Designing a nanobody against a DUF429 domain-containing protein

This site on a DUF429 domain-containing protein poses a mixed chemical problem. Greasy and aromatic side chains on its strands lie beside a largely polar helix, so a binder must cover nonpolar surface while offering hydrogen bonds to the polar groups it takes out of water.

Target sequence: MLNHKPFVVVGVDLAGSPRRPTGVCVLYGIKALTHIAFTDEEILNPIHQTQPDIVPIDAPLSLPNRRKTIHDRSGEHLRDCDRELQKRGIRFFPVTLGPMRMLTERGIALKGKIEEMGYRTVECYPGGAQDVWGIPRQRRDIKGLWLGLKKLGVRGLTETMTGDELDAVTAALVGRWFLLGKGEMLGGEEGIVMPSDNRKSKT

Starting nanobody sequence: QVQLQESGGGLVQPGGSLRLSCAASGSSVDEMLIGWYRQPPGKQREWVATIIPVGSLRYADSVKGRFAISRDNAKNTVYLQMNDLKPEDTAVYYCNALAPGSSSWGQGTQVTVSS

The predicted pose of the binder on its target:
């Protein structure tokens, strides 16, 4: 079996504002190189530089249906992808939560810029992916997250990587799994990419 | 702390060649994502070429087939070989390095392509 083309994936653990750190990972094959970015220009530069096959972003990249549920107390605060996460027992924050609004606005703006450059974006959720892989989220055990990503085959991880950088590595790895046919899209075409959930893959 | 110094710019006739150098210190070039950018007169800076740590190469469409990026680990230097130069290649050329945890720019080197 010959795999001729290594994928290049740029994973982004997006912060809600340029004053807070955004983790960025360039994943070439299984080798990761990470850094911290603040501005949108700093986030976009590695995407320009590497012409990635896909850009997974840890931010909501869509809104609930055309009805504006942001302020709608009668009810629908969840996107279809959010309901899929609920069904799988994966904890998440709804897009209507106040702090999530800034992140969502920034994510949608960055998605627009990246797609104008000619590159594909997908929404990802590193915490959910970590749950599926059975590795800890950064808040619970950052060393365990580091070890878990290493056991999943990622190379280039350093012991000084922050949680934001490790979540960017997770995002990039999810994108790689998706390109390899080992991921799935939850909630339709503009949903969330997740690694395929082997816990539920048996009939 | 990564420091970068470009060299090799100059005046050249259309169709000519130049080789730019980006000498790095503070980290090894094979551990960095190193790219060349250029800023033409009166225009915004634009990406030109990149070498990824594992040796994979990327080029902007405008230079593909004419420019070649390479790396010499022993000299800790990245090169941009520019062939078949055109007046529109006139710009200040900058190198940029993304190293673990940091980003650095060189001061730039002028390339002028004029008949």
């Amino acid at each position: 079996m010959l795999n001729h083309k290594p994928f290049v994936v740029v994973g982004v653990d997006l912060a809600g504002s340029p004053r807070r750190p955004t983790g960025v990972c360039v994943l070439y094959g299984i080798k990761a190189l990470t850094h911290i970015a603040f501005t949108d220009e700093e986030i976009l530069n590695p995407i320009h530089q590497t012409q990635p096959d896909i850009v997974p972003i840890d931010a909501p990249l869509s809104l609930p249906n055309r009805r504006k549920t942001i302020h709608d107390r009668s009810g629908e605060h969840l996107r279809d992808c959010d309901r899929e996460l609920q069904k799988r027992g994966i904890r998440f924050f709804p897009v209507t939560l106040g702090p999530m609004r800034m992140l969502t606005e920034r994510g949608i703006a960055l998605k627009g810029k990246i797609e104008e450059m000619g590159y594909r974006t997908v929404e990802c959720y590193p915490g959910g992916a970590q749950d599926v892989w059975g590795i800890p989220r950064q808040r619970r055990d950052i060393k365990g997250l580091w070890l878990g990503l290493k056991k999943l085959g990622v190379r280039g991880l350093t012991e000084t990587m922050t949680g934001d950088e490790l979540d960017a590595v997770t995002a990039a790895l999810v994108g790689r799994w998706f390109l390899l046919g080992k991921g799935e899209m939850l909630g339709g075409e503009e949903g969330i990419v997740m690694p395929s959930d082997n816990r539920k893959s048996k009939t | 702390q990564v420091q970068l110094q470009e060299s090799g710019g100059g005046l050249v006739q259309p169709g000519g060649s130049l080789r730019l150098s980006c000498a790095a210190s503070g980290s090894s070039v094979d551990e960095m994502l190193i790219g060349w950018y250029r800023q033409p007169p009166g225009k915004q800076r634009e990406w030109v070429a990149t070498i990824i740590p594992v040796g994979s190469l990327r080029y902007a469409d405008s230079v593909k087939g004419r420019f070649a990026i390479s790396r010499d680990n022993a000299k800790n230097t990245v090169y941009l070989q520019m062939n078949d130069l055109k007046p529109e290649d006139t710009a200040v050329y900058y190198c940029n390095a993304l190293a673990p945890g940091s980003s650095s720019w060189g001061q730039g080197t002028q390339v002028t392509v004029s008949s």

All structures and changes in binding described here are computed predictions, with no measurement to confirm them. Residues are numbered sequentially along each chain, without an antibody numbering scheme. The binder's variable loops are CDR1, CDR2 and CDR3, and the rest is framework. Each round edits the best design so far and is compared with it.

Q: Binder Leu33 in CDR1 rests against target Val26, Gln49 and Thr50. In CDR2, Ile52 touches target Tyr28 and Thr50, and Ser56 hydrogen-bonds to that tyrosine. What does Leu33Arg + Ile52Met + Ser56Phe do?

A: Predicted binding is greatly reduced, and no reliable bound arrangement emerges. Burying arginine's charge against target Val26 may be costly, but any of the edits could be responsible.

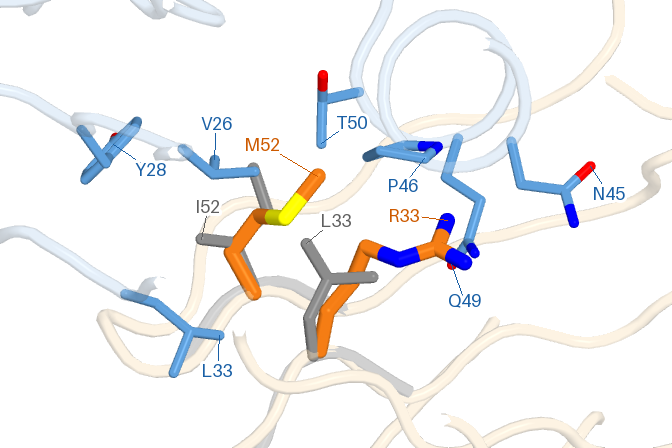
Leu33Arg + Ile52Met overlaid on the earlier pose, with old side chains gray, new ones orange, and target residues including Val26, Tyr28 and Gln49 blue. Each close-up shows one of several predicted models, with close polar atoms joined by dashes; the discussion ignores those that don't recur across predictions.

Q: Binder Pro100 in CDR3 lies against target Leu33. How does Pro100Leu fare?

A: The variant is a far poorer predicted binder, with an uncertain position on the target. Leucine is also nonpolar, so the loss may reflect proline's compact shape or its restraint of the loop.

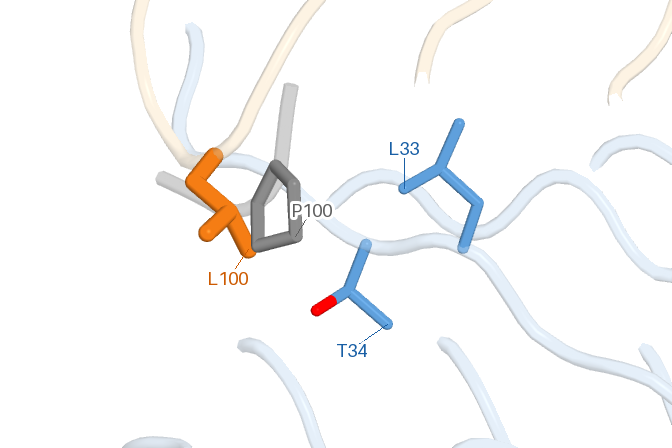
Pro100Leu beside target Leu33 and Thr34.

Q: What follows from Leu33Gly, which removes the binder side chain touching target Val26, Gln49 and Thr50?

A: Predicted binding is much weaker, and the new contacts cannot be assigned. Glycine probably leaves a gap over this patch and may loosen CDR1.

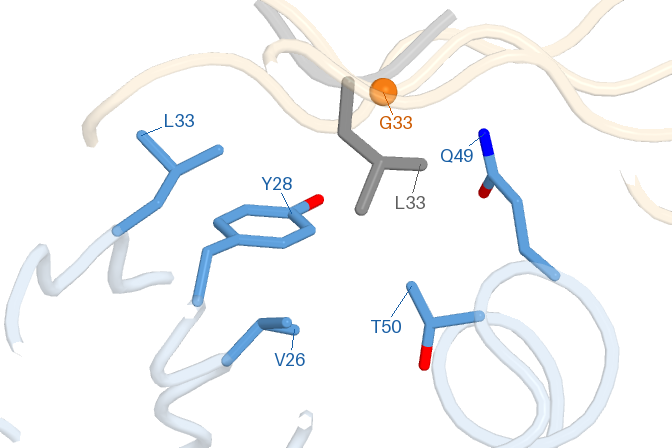
Leu33Gly with target Val26, Gln49 and Thr50.

Q: In CDR1, Glu31 grazes target Leu33 and Gly35 grazes target Gln49, while binder Ile52 meets target Tyr28 and Thr50. What about Glu31Trp + Gly35His + Ile52Met?

A: The predicted effect is strongly negative, with no dependable model of the complex. The added rings may crowd the interface, although their effects cannot be separated from that of methionine.

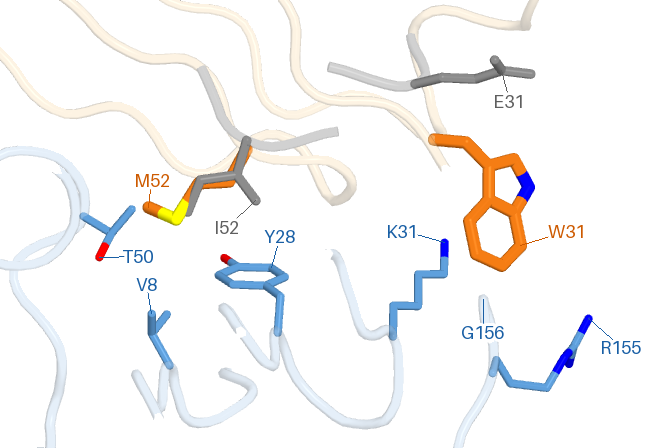
Glu31Trp + Ile52Met with target Val8, Tyr28, Lys31 and Thr50.

Q: Binder Leu98 in CDR3 leans on target His35. What happens with Leu98Glu?

A: The edit is predicted to be very harmful, leaving the binder without a clear placement. A likely reason is that glutamate trades nonpolar contact for a charge that is costly to remove from water.

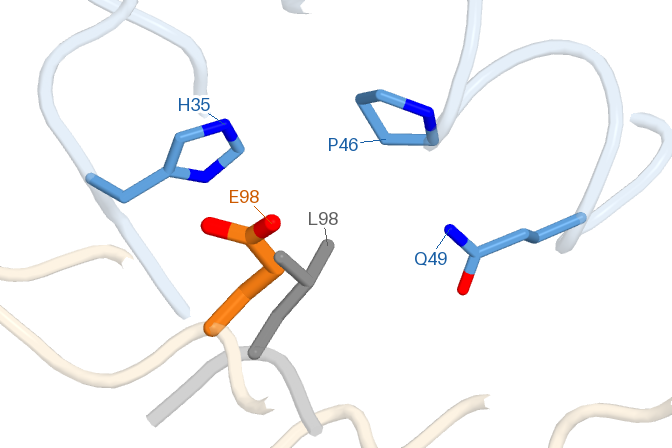
Leu98Glu near target His35, Pro46 and Gln49.

Q: In CDR2, Ile52 touches target Tyr28 and Thr50, and Val54 touches the same tyrosine. Binder Arg58 contacts target Gln51 and hydrogen-bonds to the backbone of target Thr50. What does Ile52Phe + Val54Asp + Arg58Asn do?

A: Predicted binding is essentially unchanged, so the starting design stays. The phenylalanine also reaches target Lys5 and Val8, while the aspartate hydrogen-bonds to target Tyr28 and the asparagine to target Lys5. The arginine's contacts disappear, as does a backbone hydrogen bond from binder Tyr59 to target Gln51. Gains and losses may cancel.

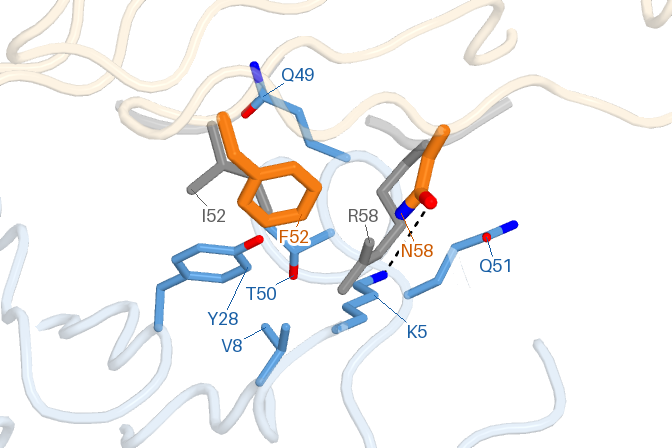
Ile52Phe + Arg58Asn with target Lys5, Val8, Tyr28, Thr50 and Gln51.

Q: Target Gln49 is touched by binder Leu33, brushed by its neighbour Ile34, and hydrogen-bonded at its backbone by binder Thr50 in CDR2. How does Leu33Tyr + Ile34Ser + Thr50Tyr fare?

A: Predicted binding is sharply reduced, and the complex has no trustworthy geometry. The tyrosines may be too bulky around target Gln49, though no single edit can be blamed.

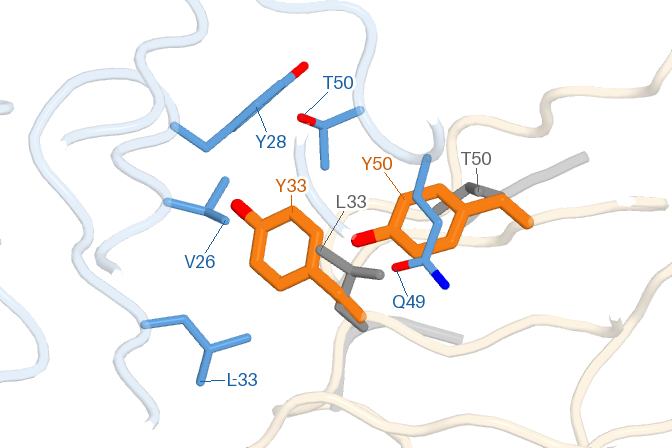
Leu33Tyr + Thr50Tyr with target Val26, Gln49 and Thr50.

Q: Binder Pro53 in CDR2 makes only glancing contact with target Leu33. What comes of Pro53Leu?

A: It is predicted to be harmless but brings no clear gain, and it is not kept. Leucine reaches target Tyr28 and Lys31, and binder Tyr37 gains a hydrogen bond to target Asn45. Extra contacts need not mean stronger predicted binding.

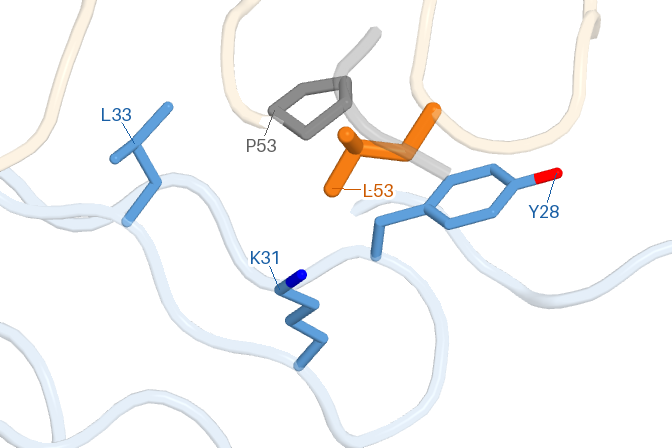
Pro53Leu beside target Tyr28, Lys31 and Leu33.

Q: Binder Ile52 sits against target Tyr28 and Thr50. What does Ile52Phe do alone?

A: Predicted binding is greatly improved, and this becomes the best design so far. The ring keeps both contacts and extends to target Val8, probably filling this nonpolar patch more completely. Binder Tyr37 gains a hydrogen bond to target Asn45, while binder Leu33 leaves target Val26 and binder Arg58 leaves target Thr50.

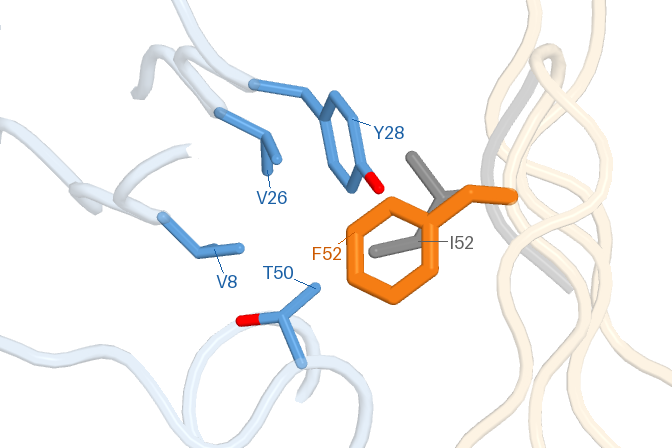
Ile52Phe with target Val8, Val26, Tyr28 and Thr50.

Q: With Phe52 in place, binder Val54 still touches target Tyr28. What is the effect of Val54Asp?

A: The variant is a better predicted binder, and the edit is carried forward. Aspartate hardly meets the tyrosine. Binder Leu33 gains a backbone hydrogen bond to target Gln49, binder Leu98 shifts from target His35 toward Gln49, and binder Ser56 loses its contact with target Tyr28. Aspartate may suit a position open to water, but its own contacts do not explain the gain.

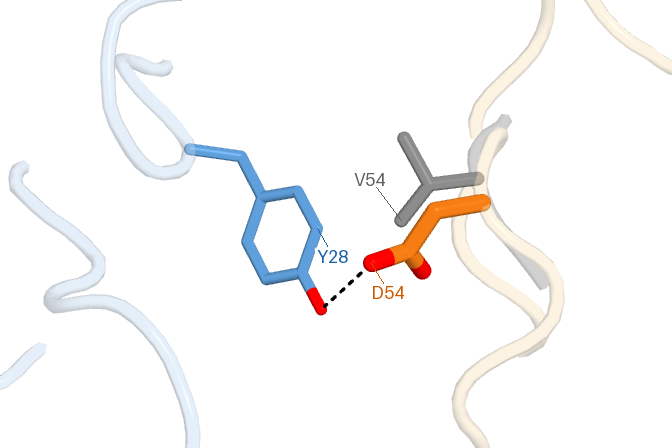
Val54Asp beside target Tyr28.

Q: Binder Thr50 hydrogen-bonds to the backbone of target Gln49, Leu57 in CDR2 has no lasting target contact, and binder Leu98 now covers target Pro46 and Gln49. What about Thr50Asp + Leu57Glu + Leu98Trp?

A: The predicted effect is strongly negative, and no convincing bound structure results. Charge or bulk beside target Gln49 could be the cause, but these edits are not tested separately.

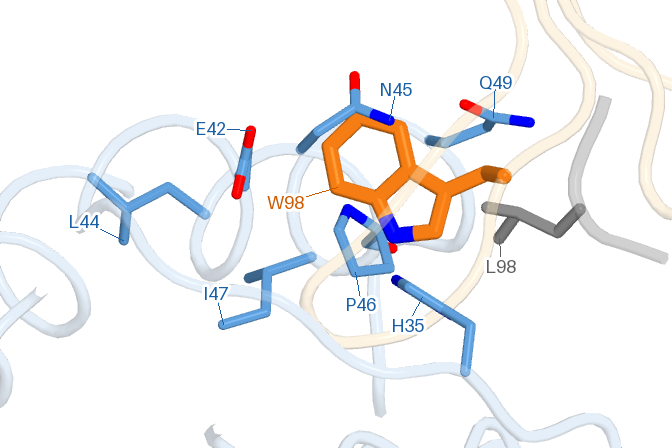
Leu98Trp overlaid on the earlier pose, with target His35, Asn45, Pro46 and Gln49.

Q: Binder Arg58 now lies close to target Lys5, another positive charge. What does Arg58Gly do?

A: Predicted binding is much weaker. Glycine makes no persistent target contact, and removing a like charge does not explain the loss. Perhaps glycine makes this part of CDR2 too flexible, or the long side chain helps in ways its contacts do not reveal.

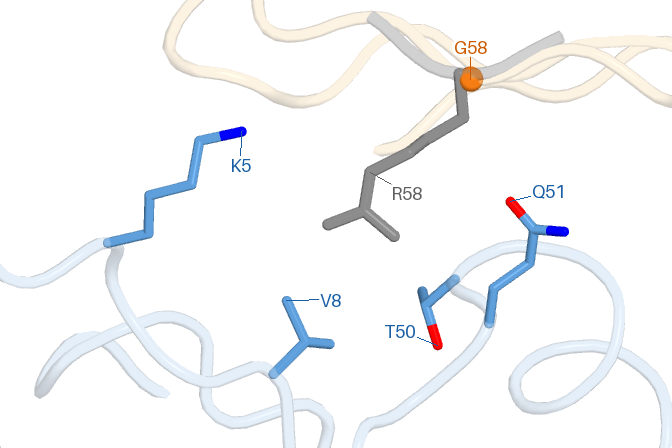
Arg58Gly with target Lys5, Val8, Thr50 and Gln51.

Q: How does Arg58Lys fare at the same binder position, next to target Lys5?

A: Predicted binding is about the same, and arginine stays. Lysine hydrogen-bonds to the backbone of target Thr50 and Gln51 and rests against Gln51. A long, positive side chain seems to suit this position. That would also fit the earlier round in which Arg58Asn accompanies Ile52Phe + Val54Asp and their benefit fails to appear.

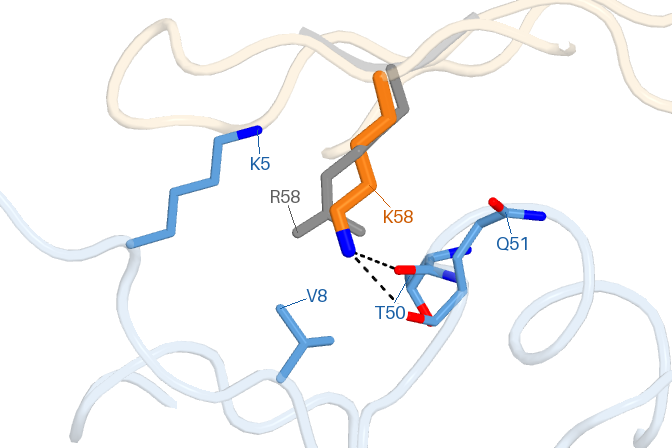
Arg58Lys with target Lys5, Val8, Thr50 and Gln51.

Q: Binder Leu33 touches target Gln49 and Thr50, binder Pro53 skims target Leu33, and binder Ser56 now has no regular partner. What follows from Leu33Ile + Pro53Leu + Ser56Lys?

A: Predicted binding is stronger, and all three edits join the best design so far. Isoleucine contacts target Leu33 and Thr50 and keeps the backbone hydrogen bond to Gln49. The new leucine spans target Tyr28, Lys31 and Leu33, and the lysine lies against target Lys5. Binder Arg58 and Asn96 gain hydrogen bonds to target Gln51 and Gln49 respectively, while binder Phe52 loses target Val8. Broader nonpolar coverage may explain the gain, but no edit can take sole credit, and Pro53Leu alone is neutral in the starting design.

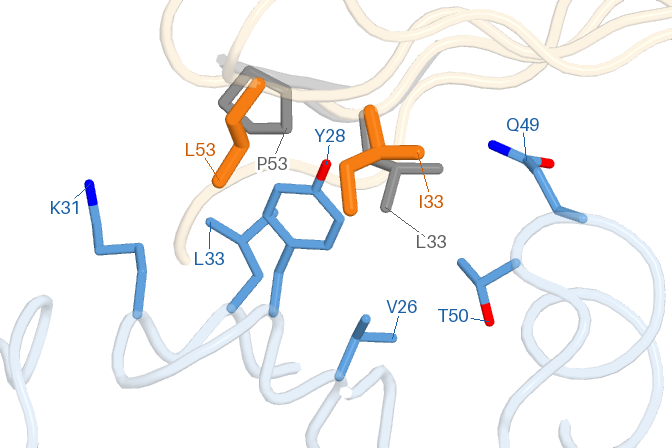
Leu33Ile + Pro53Leu with target Tyr28, Lys31, Leu33, Gln49 and Thr50.

Q: Binder Leu53 covers target Tyr28, Lys31 and Leu33, and binder Arg58 hydrogen-bonds to target Gln51. Gly101 in CDR3 pairs backbone to backbone with target Thr34. What does Leu53Phe + Arg58Lys + Gly101Arg do?

A: The predicted effect is neutral, and the edits are not kept. Phenylalanine covers the same residues, and lysine bonds to the backbone of target Thr50 and Gln51. Arginine retains the backbone pairing, reaches target Thr160 and Met161, and forms a salt bridge with target Glu165. Binder Lys56 loses target Lys5. The added polar contacts may only repay the cost of displacing water.

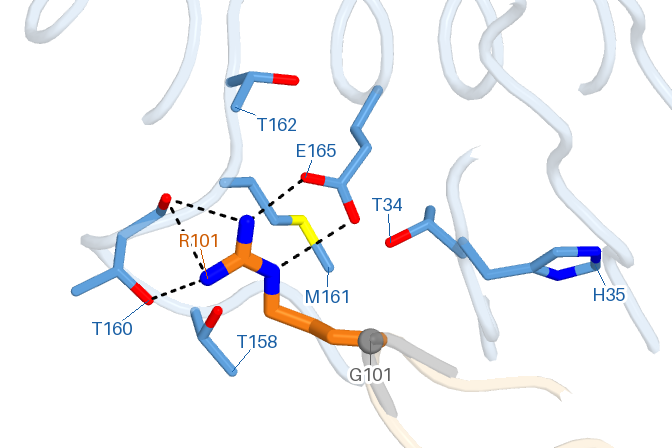
Gly101Arg with target Thr34, Thr160, Met161 and Glu165.

Q: What does Gly101Lys do alone, at the binder position paired with the backbone of target Thr34?

A: Predicted binding is effectively unchanged, so glycine stays. Lysine preserves the pairing, hydrogen-bonds to the backbone of target Thr160 and forms a salt bridge with target Glu165. As with arginine, the cost of dehydrating and ordering a long charged side chain may offset its contacts.

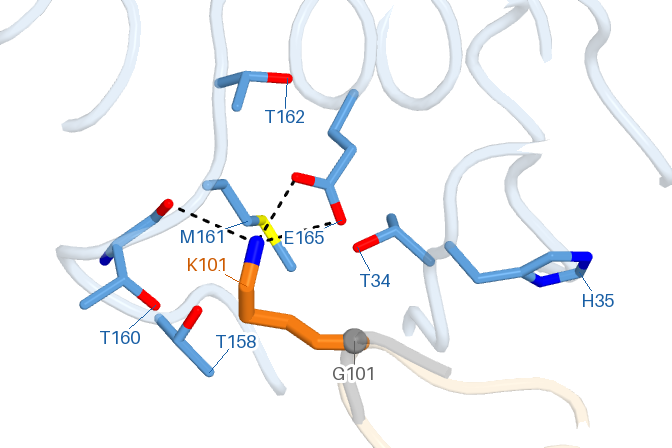
Gly101Lys with target Thr34, Thr160 and Glu165.

The best design overall carries Leu33Ile + Ile52Phe + Pro53Leu + Val54Asp + Ser56Lys. It is a far better predicted binder than the starting nanobody, and its interface is modelled with confidence.

Final sequence: QVQLQESGGGLVQPGGSLRLSCAASGSSVDEMIIGWYRQPPGKQREWVATIFLDGKLRYADSVKGRFAISRDNAKNTVYLQMNDLKPEDTAVYYCNALAPGSSSWGQGTQVTVSS

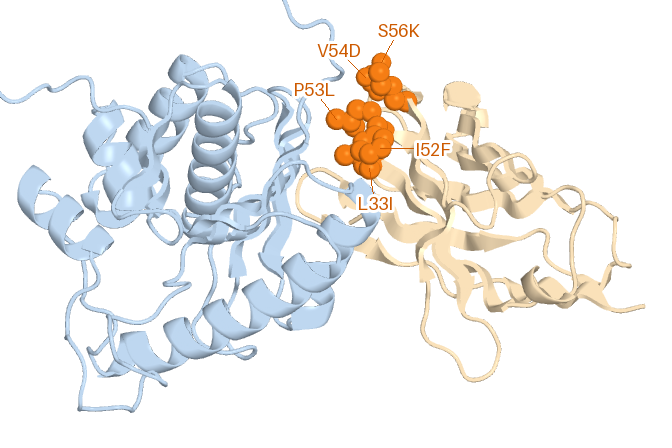
The whole final complex, with the target pale blue, the binder pale orange and side chains that differ from the start as orange spheres.

The predictions favor a binder that covers the target's Tyr28, Leu33 and Thr50 with nonpolar side chains. Phenylalanine at binder position 52 has the clearest support, accompanied by leucine or isoleucine at 33, leucine or phenylalanine at 53, and proline at 100. Beside them, aspartate is favored over valine at 54.

Along the helix, the modelled interface centres on target Gln49, which is hydrogen-bonded by binder Tyr37, Thr50, Asn96 and the backbone of Ile33, and flanked by binder Leu98. Framework Arg45 forms a salt bridge with target Glu41, though no round tests it. The predictions also favor arginine or lysine at binder position 58, while position 101 keeps its backbone bond to target Thr34 with glycine, arginine or lysine.

The predictions argue against glycine at binder positions 33 and 58, glutamate at 98 and leucine at 100. Large rings or charges crowded around target Gln49 also look unfavorable, although most of that evidence comes from combined edits. Reaching out to target Glu165 for another salt bridge brings no predicted gain.